A nanobody against a NadR/Ttd14 AAA domain protein

The surface this nanobody covers lies toward the C-terminal end of its target, a NadR/Ttd14 AAA domain-containing protein from Bacillota. There a short strand sits beside a helix that mixes hydrophobic and charged side chains. All structures and binding outcomes here are computational predictions, and none has been measured.

Target sequence: MRLREPVVAIVGVCAAGKTTLAAGLNAAGIRAYSVPQEHSVVRRLWKHLHPDANILVMLDARWETARRRRPEIRYGPERLEEQRRRLAYARAECDLYLPTDDLSIEDVRQRVLAFIETWKEKERT

Starting nanobody: QVQLVESGGGLVQVGGSLRLSCVVSGSISDLNIIGWYRQAPGKRREMVADIFSSGRALYAGSVKGRFTISRDNAKKTSYLQMNNVKPEDTGVYYCRLFGKGDYWGQGTQVTVSS

The predicted pose of the binder on its target:
Amino acid sequence: MRLREPVVAIVGVCAAGKTTLAAGLNAAGIRAYSVPQEHSVVRRLWKHLHPDANILVMLDARWETARRRRPEIRYGPERLEEQRRRLAYARAECDLYLPTDDLSIEDVRQRVLAFIETWKEKERT
Amino acid sequence: QVQLVESGGGLVQVGGSLRLSCVVSGSISDLNIIGWYRQAPGKRREMVADIFSSGRALYAGSVKGRFTISRDNAKKTSYLQMNNVKPEDTGVYYCRLFGKGDYWGQGTQVTVSS
Repeated sequence: MRLREPVVAIVGVCAAGKTTLAAGLNAAGIRAYSVPQEHSVVRRLWKHLHPDANILVMLDARWETARRRRPEIRYGPERLEEQRRRLAYARAECDLYLPTDDLSIEDVRQRVLAFIETWKEKERT
Repeated sequence: QVQLVESGGGLVQVGGSLRLSCVVSGSISDLNIIGWYRQAPGKRREMVADIFSSGRALYAGSVKGRFTISRDNAKKTSYLQMNNVKPEDTGVYYCRLFGKGDYWGQGTQVTVSS
């Protein structure tokens, strides 16, 4: 039986931690891509850019968290809500939705790694 | 369609033990994560522990070594064993099922008294 290797596309609002997660997964030997879906009118940008991705992870964060993480933000919470609208297809189709507001960088990485291990077990059956 | 019901909360003395249960009704995916969160009066809700269907558990630093999360996939139930409780453990404890969906229980009160 041929097992698919995990290939992860990561989407989410600005300041949710996409780039940091992608770097951590790649350092662990897992192919992972941060995708700027929140800035795109293309409904499924992650499929366009990475058609071989077989796991979609969506990160999220509340406005208060985004502002705390990126104090240089010069626009209000309405921009974040527009990003969520651009993420609507990802929210409906993701394999893992993970709000990061109460999670450290390590917490996020560990949860995604644990999810990938569970995904691998499902692939063997 | 998915419902989570917590039970087992109540009054417990400092240093004592209490076991919480969370029963999930409806469909559950092997890829879902069951978590326990808590909220003290006037504070934000915080993560306590998560457990995957594989049995892997993750803990907040404040409870590591004192609390143990477990799950029985056949019964669609998660347990939170709280040992050596402290006054700061007082709060409403919520069960959460997430990963694909995101569902919360109604909460169960835990009060630690001296």

Numbering runs sequentially along each chain, with no antibody scheme. Swaps are always in the binder, and each candidate is built from and compared with the incumbent, the best design so far.

Problem: How does S54F + G99K, in CDR2 and CDR3, fare?

Solution: It is predicted to bind far worse. Binder S54 only grazes target T118, while G99 forms a backbone-to-backbone hydrogen bond with target Y97. Both swaps add bulk and may crowd the interface, but the candidate has no reliable placement to confirm this.

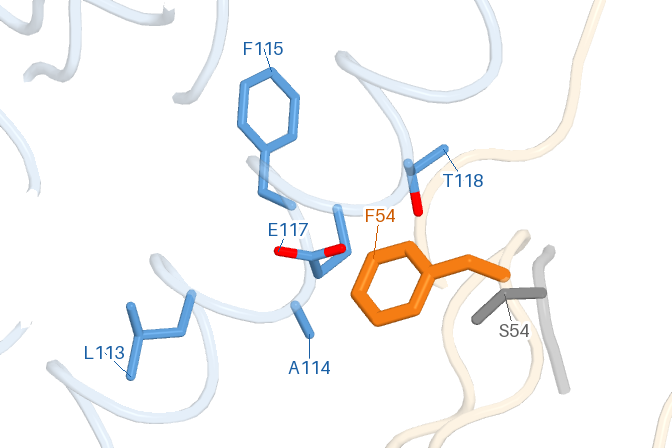
S54F overlaid on the incumbent's pose near target A114 and T118, with the old side chain gray, the new one orange and target residues blue. These views use one predicted model apiece and draw its polar contacts as dashes; the text follows the consensus of the predictions, so the two can differ.

Problem: What about F52W + G99S?

Solution: Predicted binding is much worse. F52, in CDR2, rests against target R111, A114 and F115. Tryptophan may be too large there, or even serine may disturb the backbone at 99. With no dependable pose, the cause stays open.

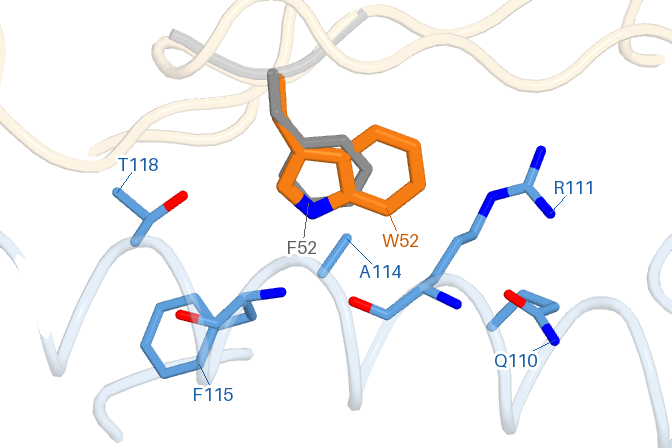
F52W overlaid on the incumbent's pose by target R111, A114 and F115.

Problem: What does D50S + L58P do in CDR2?

Solution: The candidate is predicted to bind far worse. D50 forms a salt bridge with target R111, and L58 lies against target Q110 and R111. Serine removes the charge and proline constrains the backbone, either of which could explain why no convincing complex emerges.

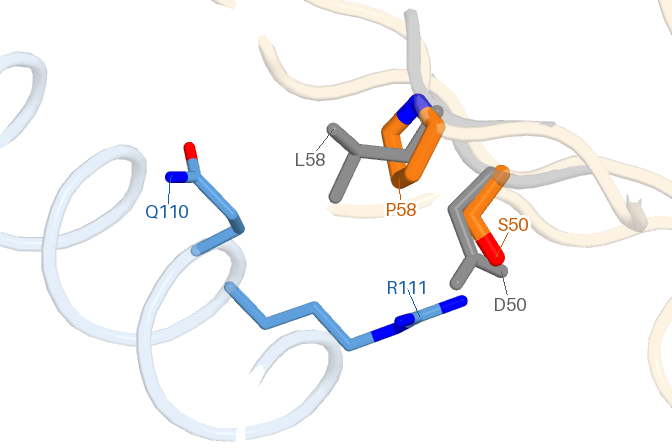
D50S + L58P on the incumbent's pose, with target Q110 and R111.

Problem: How does L31M + G99L compare?

Solution: It is predicted to bind worse. L31, in CDR1, touches target F115, T118 and K122. Methionine keeps that hydrophobic character, so the larger change at 99 is a plausible suspect, though the new contacts are uncertain.

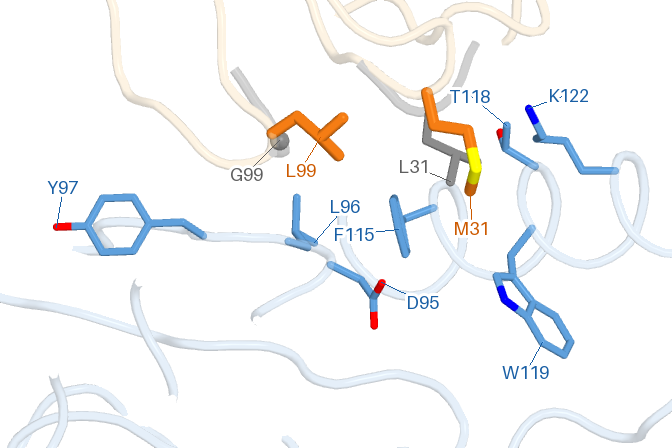
L31M + G99L with target Y97, F115 and T118.

Problem: What happens with F52S + G99N + K100D?

Solution: The prediction is far worse binding, with no settled pose. The ring at 52 and the glycine at 99 both go. K100, in CDR3, only brushes target R91, C94 and D95, but aspartate would put like charge near D95.

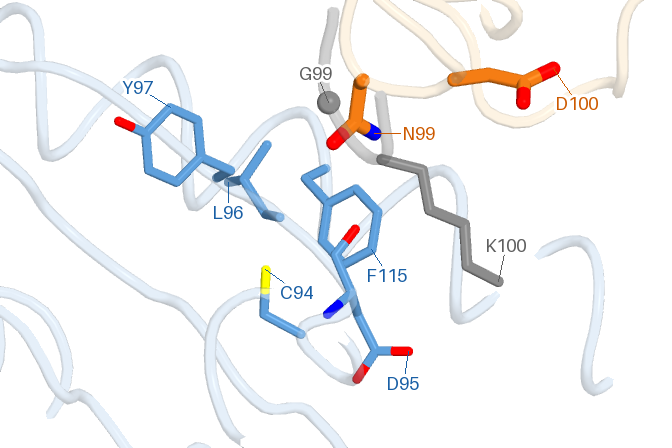
G99N + K100D near target C94, D95 and Y97.

Problem: And S53H + R56H + F98G?

Solution: This one is predicted to bind worse. In CDR2, S53 skims target T118 and R56 leans on target A114. In CDR3, F98 contacts target L98. Glycine offers no side chain to bury there, which may matter, but the candidate's placement is unresolved.

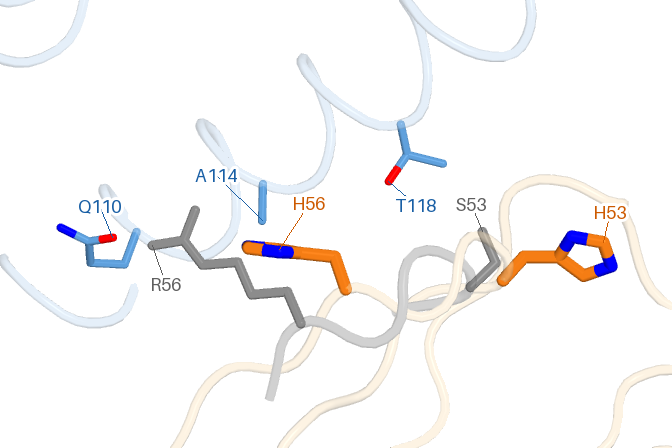
S53H + R56H near target Q110, A114 and T118.

Problem: Where does L31P + K100D land?

Solution: Binding is predicted to be worse. Proline shortens the side chain facing target F115, T118 and K122, and aspartate again reverses the charge near target D95. Without a trustworthy pose, neither can be singled out.

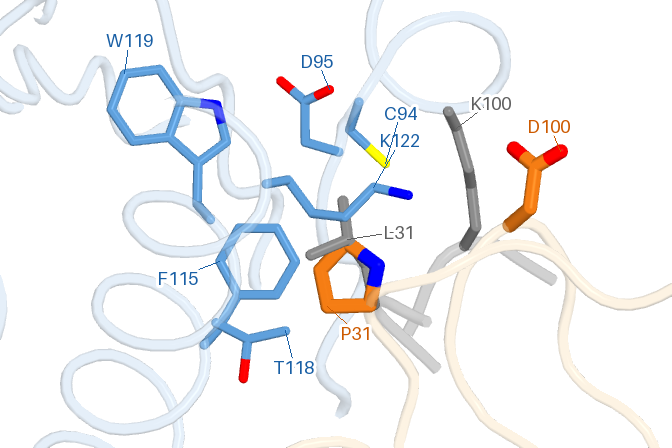
L31P + K100D overlaid on the incumbent's pose, with target D95, F115 and T118.

Problem: How does R56Q + G99W do?

Solution: It is predicted to bind much worse and finds no clear placement. Glutamine shortens and neutralizes the side chain on target A114. Tryptophan adds a double ring where binder glycine meets target Y97, perhaps obstructing that close backbone approach.

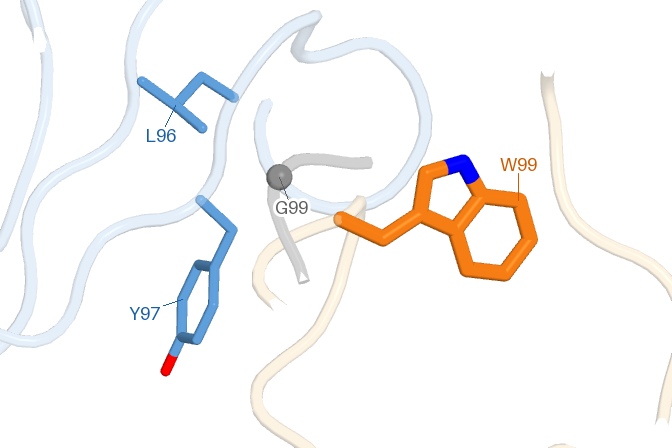
G99W beside target L96 and Y97.

Problem: What comes of L58T + D102W?

Solution: Predicted binding is far worse. Threonine offers target Q110 and R111 less hydrophobic surface than leucine. Binder D102, in CDR3, hardly reaches target R91 and Y97, and tryptophan needs much more room. No reliable pose shows whether either is responsible.

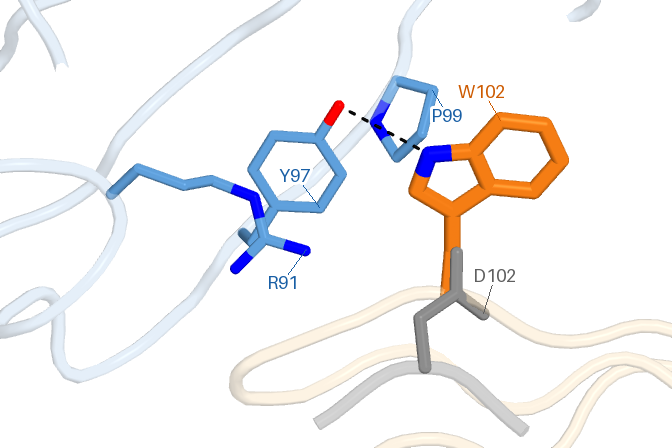
D102W near target R91, Y97 and P99.

Problem: What is the effect of D50A + L58W?

Solution: The pair is predicted to bind far worse. Alanine cannot keep the salt bridge to target R111, and tryptophan adds bulk beside that same arginine. Both might unsettle this arrangement, and no clear alternative appears.

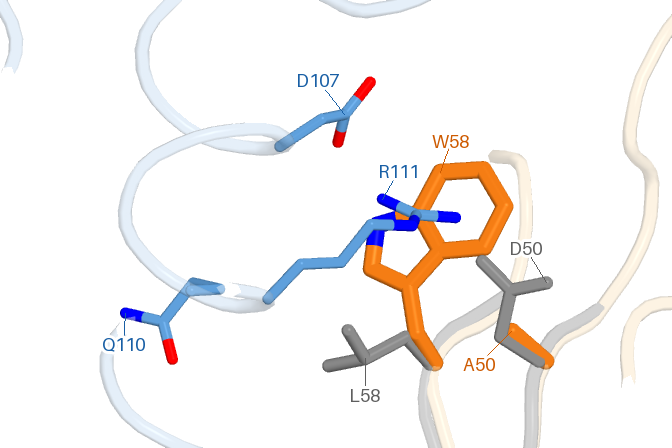
D50A + L58W on the incumbent's pose, with target D107, Q110 and R111.

Problem: How about F52P + G99E?

Solution: Much worse binding is predicted, again with an uncertain pose. Proline removes the ring on target R111, A114 and F115 and may distort CDR2. Glutamate brings size and charge to the backbone contact with target Y97.

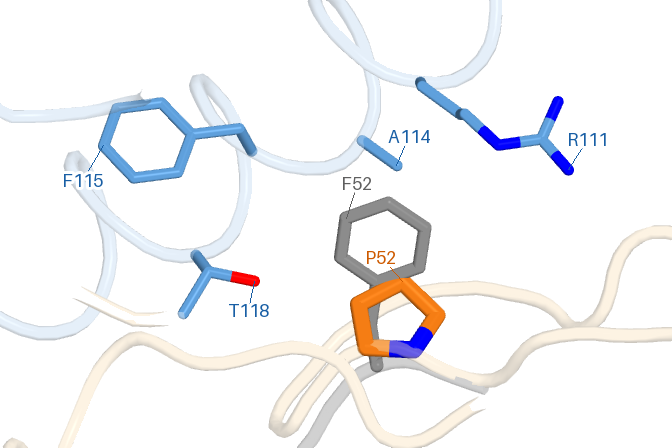
F52P overlaid on the incumbent's pose near target R111, A114 and F115.

Problem: What does D50P + L58I yield?

Solution: It too is predicted to bind far worse. Isoleucine is a mild change beside target Q110 and R111. Proline at 50, which removes both the acid facing R111 and a backbone hydrogen-bond donor, seems the likelier cause, though there is no firm pose to inspect.

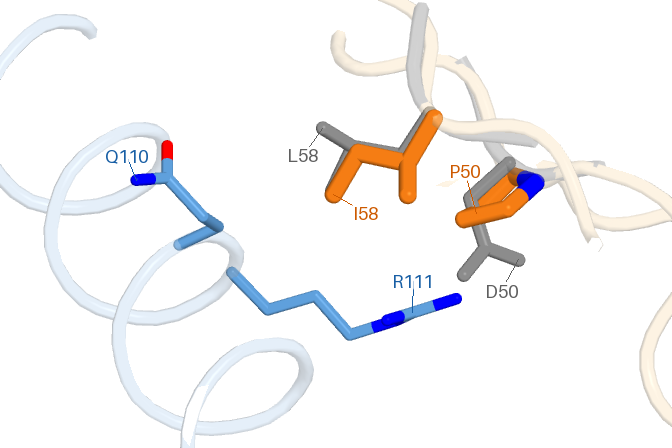
D50P + L58I on the incumbent's pose beside target Q110 and R111.

Problem: How does F52D + G99F turn out?

Solution: The candidate is predicted to bind far worse. Aspartate could in principle pair with target R111, but it also faces hydrophobic A114 and F115, and the glycine opposite target Y97 is replaced again. No credible pose results, so the starting design remains the incumbent.

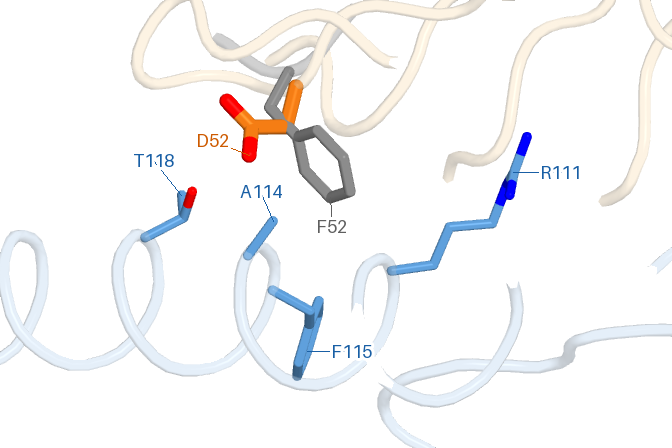
F52D overlaid on the incumbent's pose, with target R111, A114 and F115.

Problem: What does F98Y + D102F do in CDR3?

Solution: It is predicted to bind far better and becomes the incumbent. Y98 keeps the contact with target L98 and adds target L96. Where binder D102 made only glancing contact, F102 lies against target Y97 and P99. Aromatic rings suit this hydrophobic strand, and covering more of it probably drives the gain, although the swaps are not separated.

Elsewhere, binder L31 reaches target W119, binder R44 forms a salt bridge with the target's own D102, and binder K100 gains a backbone-to-backbone hydrogen bond with target D95.

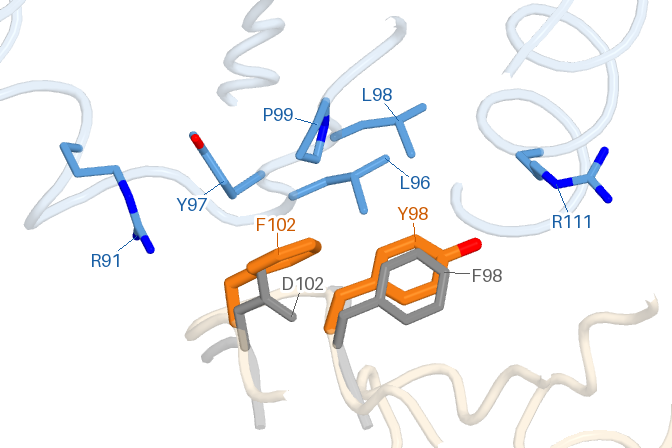
F98Y + D102F with target L96, Y97, L98 and P99.

Problem: With those swaps carried forward, how does L31P + F52S + R96N fare?

Solution: Predicted binding is better, and all three swaps are kept. The pose shifts. Binder R96 had no consistent target contact, whereas N96 hydrogen bonds to target R111, plausibly a better match than one arginine near another. P31 holds target F115, T118 and K122 but loses W119. S52 touches target T118 in place of the old ring's contacts with R111, A114 and F115.

Binder I33 now meets target A114 and F115, and the backbone of binder D30 hydrogen bonds to target K122. Binder M47 leaves target R111, and two salt bridges disappear: binder D50 to target R111, and binder R44 to target D102. L31P and F52S both appeared in rejected candidates, so their effects seem to depend on the accompanying swaps.

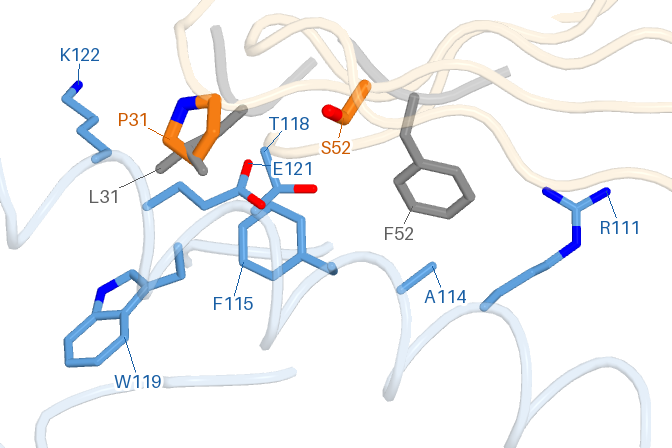
L31P + F52S with target R111, F115, T118 and K122.

Problem: What follows from P31I + L58S?

Solution: This candidate is predicted to bind better and takes over as incumbent. I31 keeps target F115, T118 and K122 and recovers W119. Neither leucine nor serine at 58 steadily touches the target in this pose, so fuller hydrophobic contact at 31 is the likelier explanation. Binder Y98 also gains a hydrogen bond to the backbone of target R111, while binder D30 loses its backbone bond to target K122.

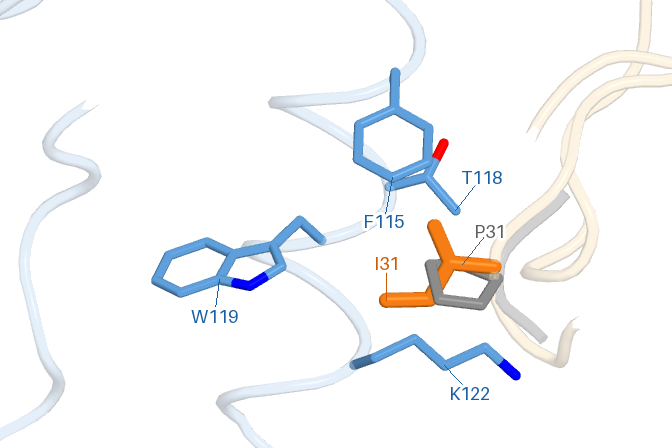
P31I beside target F115, T118, W119 and K122.

Problem: What about D30Q + I31W + K100V?

Solution: It is predicted to bind far worse, and the incumbent stays. Glutamine cannot keep D30's salt bridge with target K122, and tryptophan may overfill the patch around target F115 and W119. Valine cannot reproduce the hydrogen bonds from K100's side chain to the backbone of target A92 and C94. With no dependable pose, the blame cannot be divided.

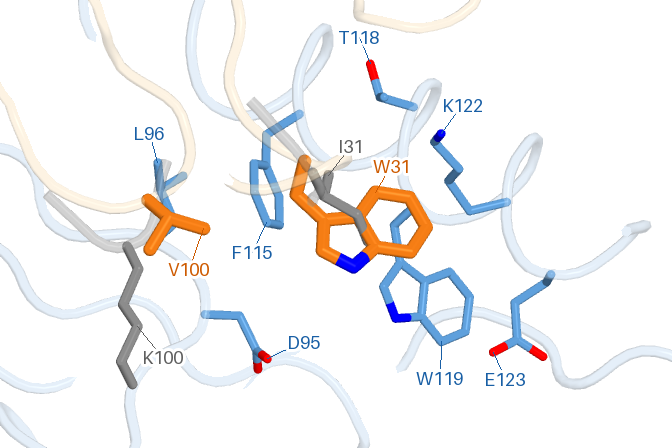
I31W + K100V overlaid on the incumbent's pose, with target D95, F115, W119 and K122.

The best design overall carries L31I + F52S + L58S + R96N + F98Y + D102F. It is predicted to bind far better than the start, with a confidently modelled interface.

Final nanobody: QVQLVESGGGLVQVGGSLRLSCVVSGSISDINIIGWYRQAPGKRREMVADISSSGRASYAGSVKGRFTISRDNAKKTSYLQMNNVKPEDTGVYYCNLYGKGFYWGQGTQVTVSS

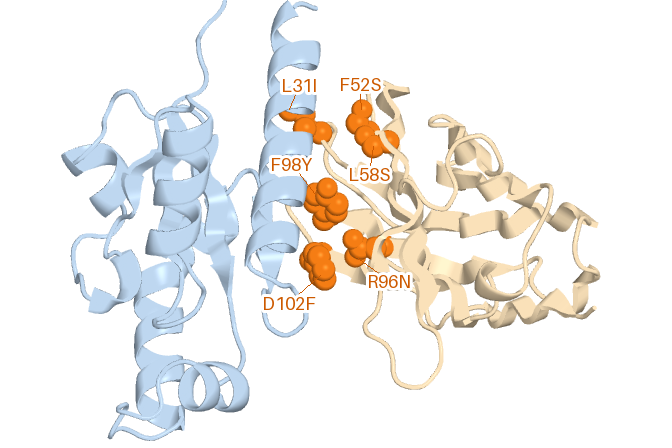
The whole final complex, with the target pale blue, the binder pale orange and side chains that differ from the start as orange spheres.

Along the target's strand, the predictions favor aromatic side chains around a glycine. Binder Y98 covers target L96, F102 covers target Y97, L98 and P99, and G99 pairs backbones with target Y97. Lysine at binder position 100 ties in the neighboring stretch through hydrogen bonds to target R91, A92, C94 and D95.

On the helix, they favor medium-sized hydrophobic side chains, binder I31 and I33, over target A114, F115, T118 and W119, with the small S52 beside T118. Polar partners surround this patch. Target R111 hydrogen bonds with binder Y37 and N96, and through its backbone with Y98. Salt bridges join binder D30 to target K122, R44 to target D107, and R56 to target E121, which also hydrogen bonds with binder S54.

The predictions argue against replacing G99 or K100, and against tryptophan at 31 or 102, though each such swap came with others. Changing D50 also fared poorly in the starting pose, yet its salt bridge, like the ring at 52, is absent from the final interface. What this target appears to favor most is aromatic cover and backbone pairing on the strand, with a snug hydrophobic fit on the helix.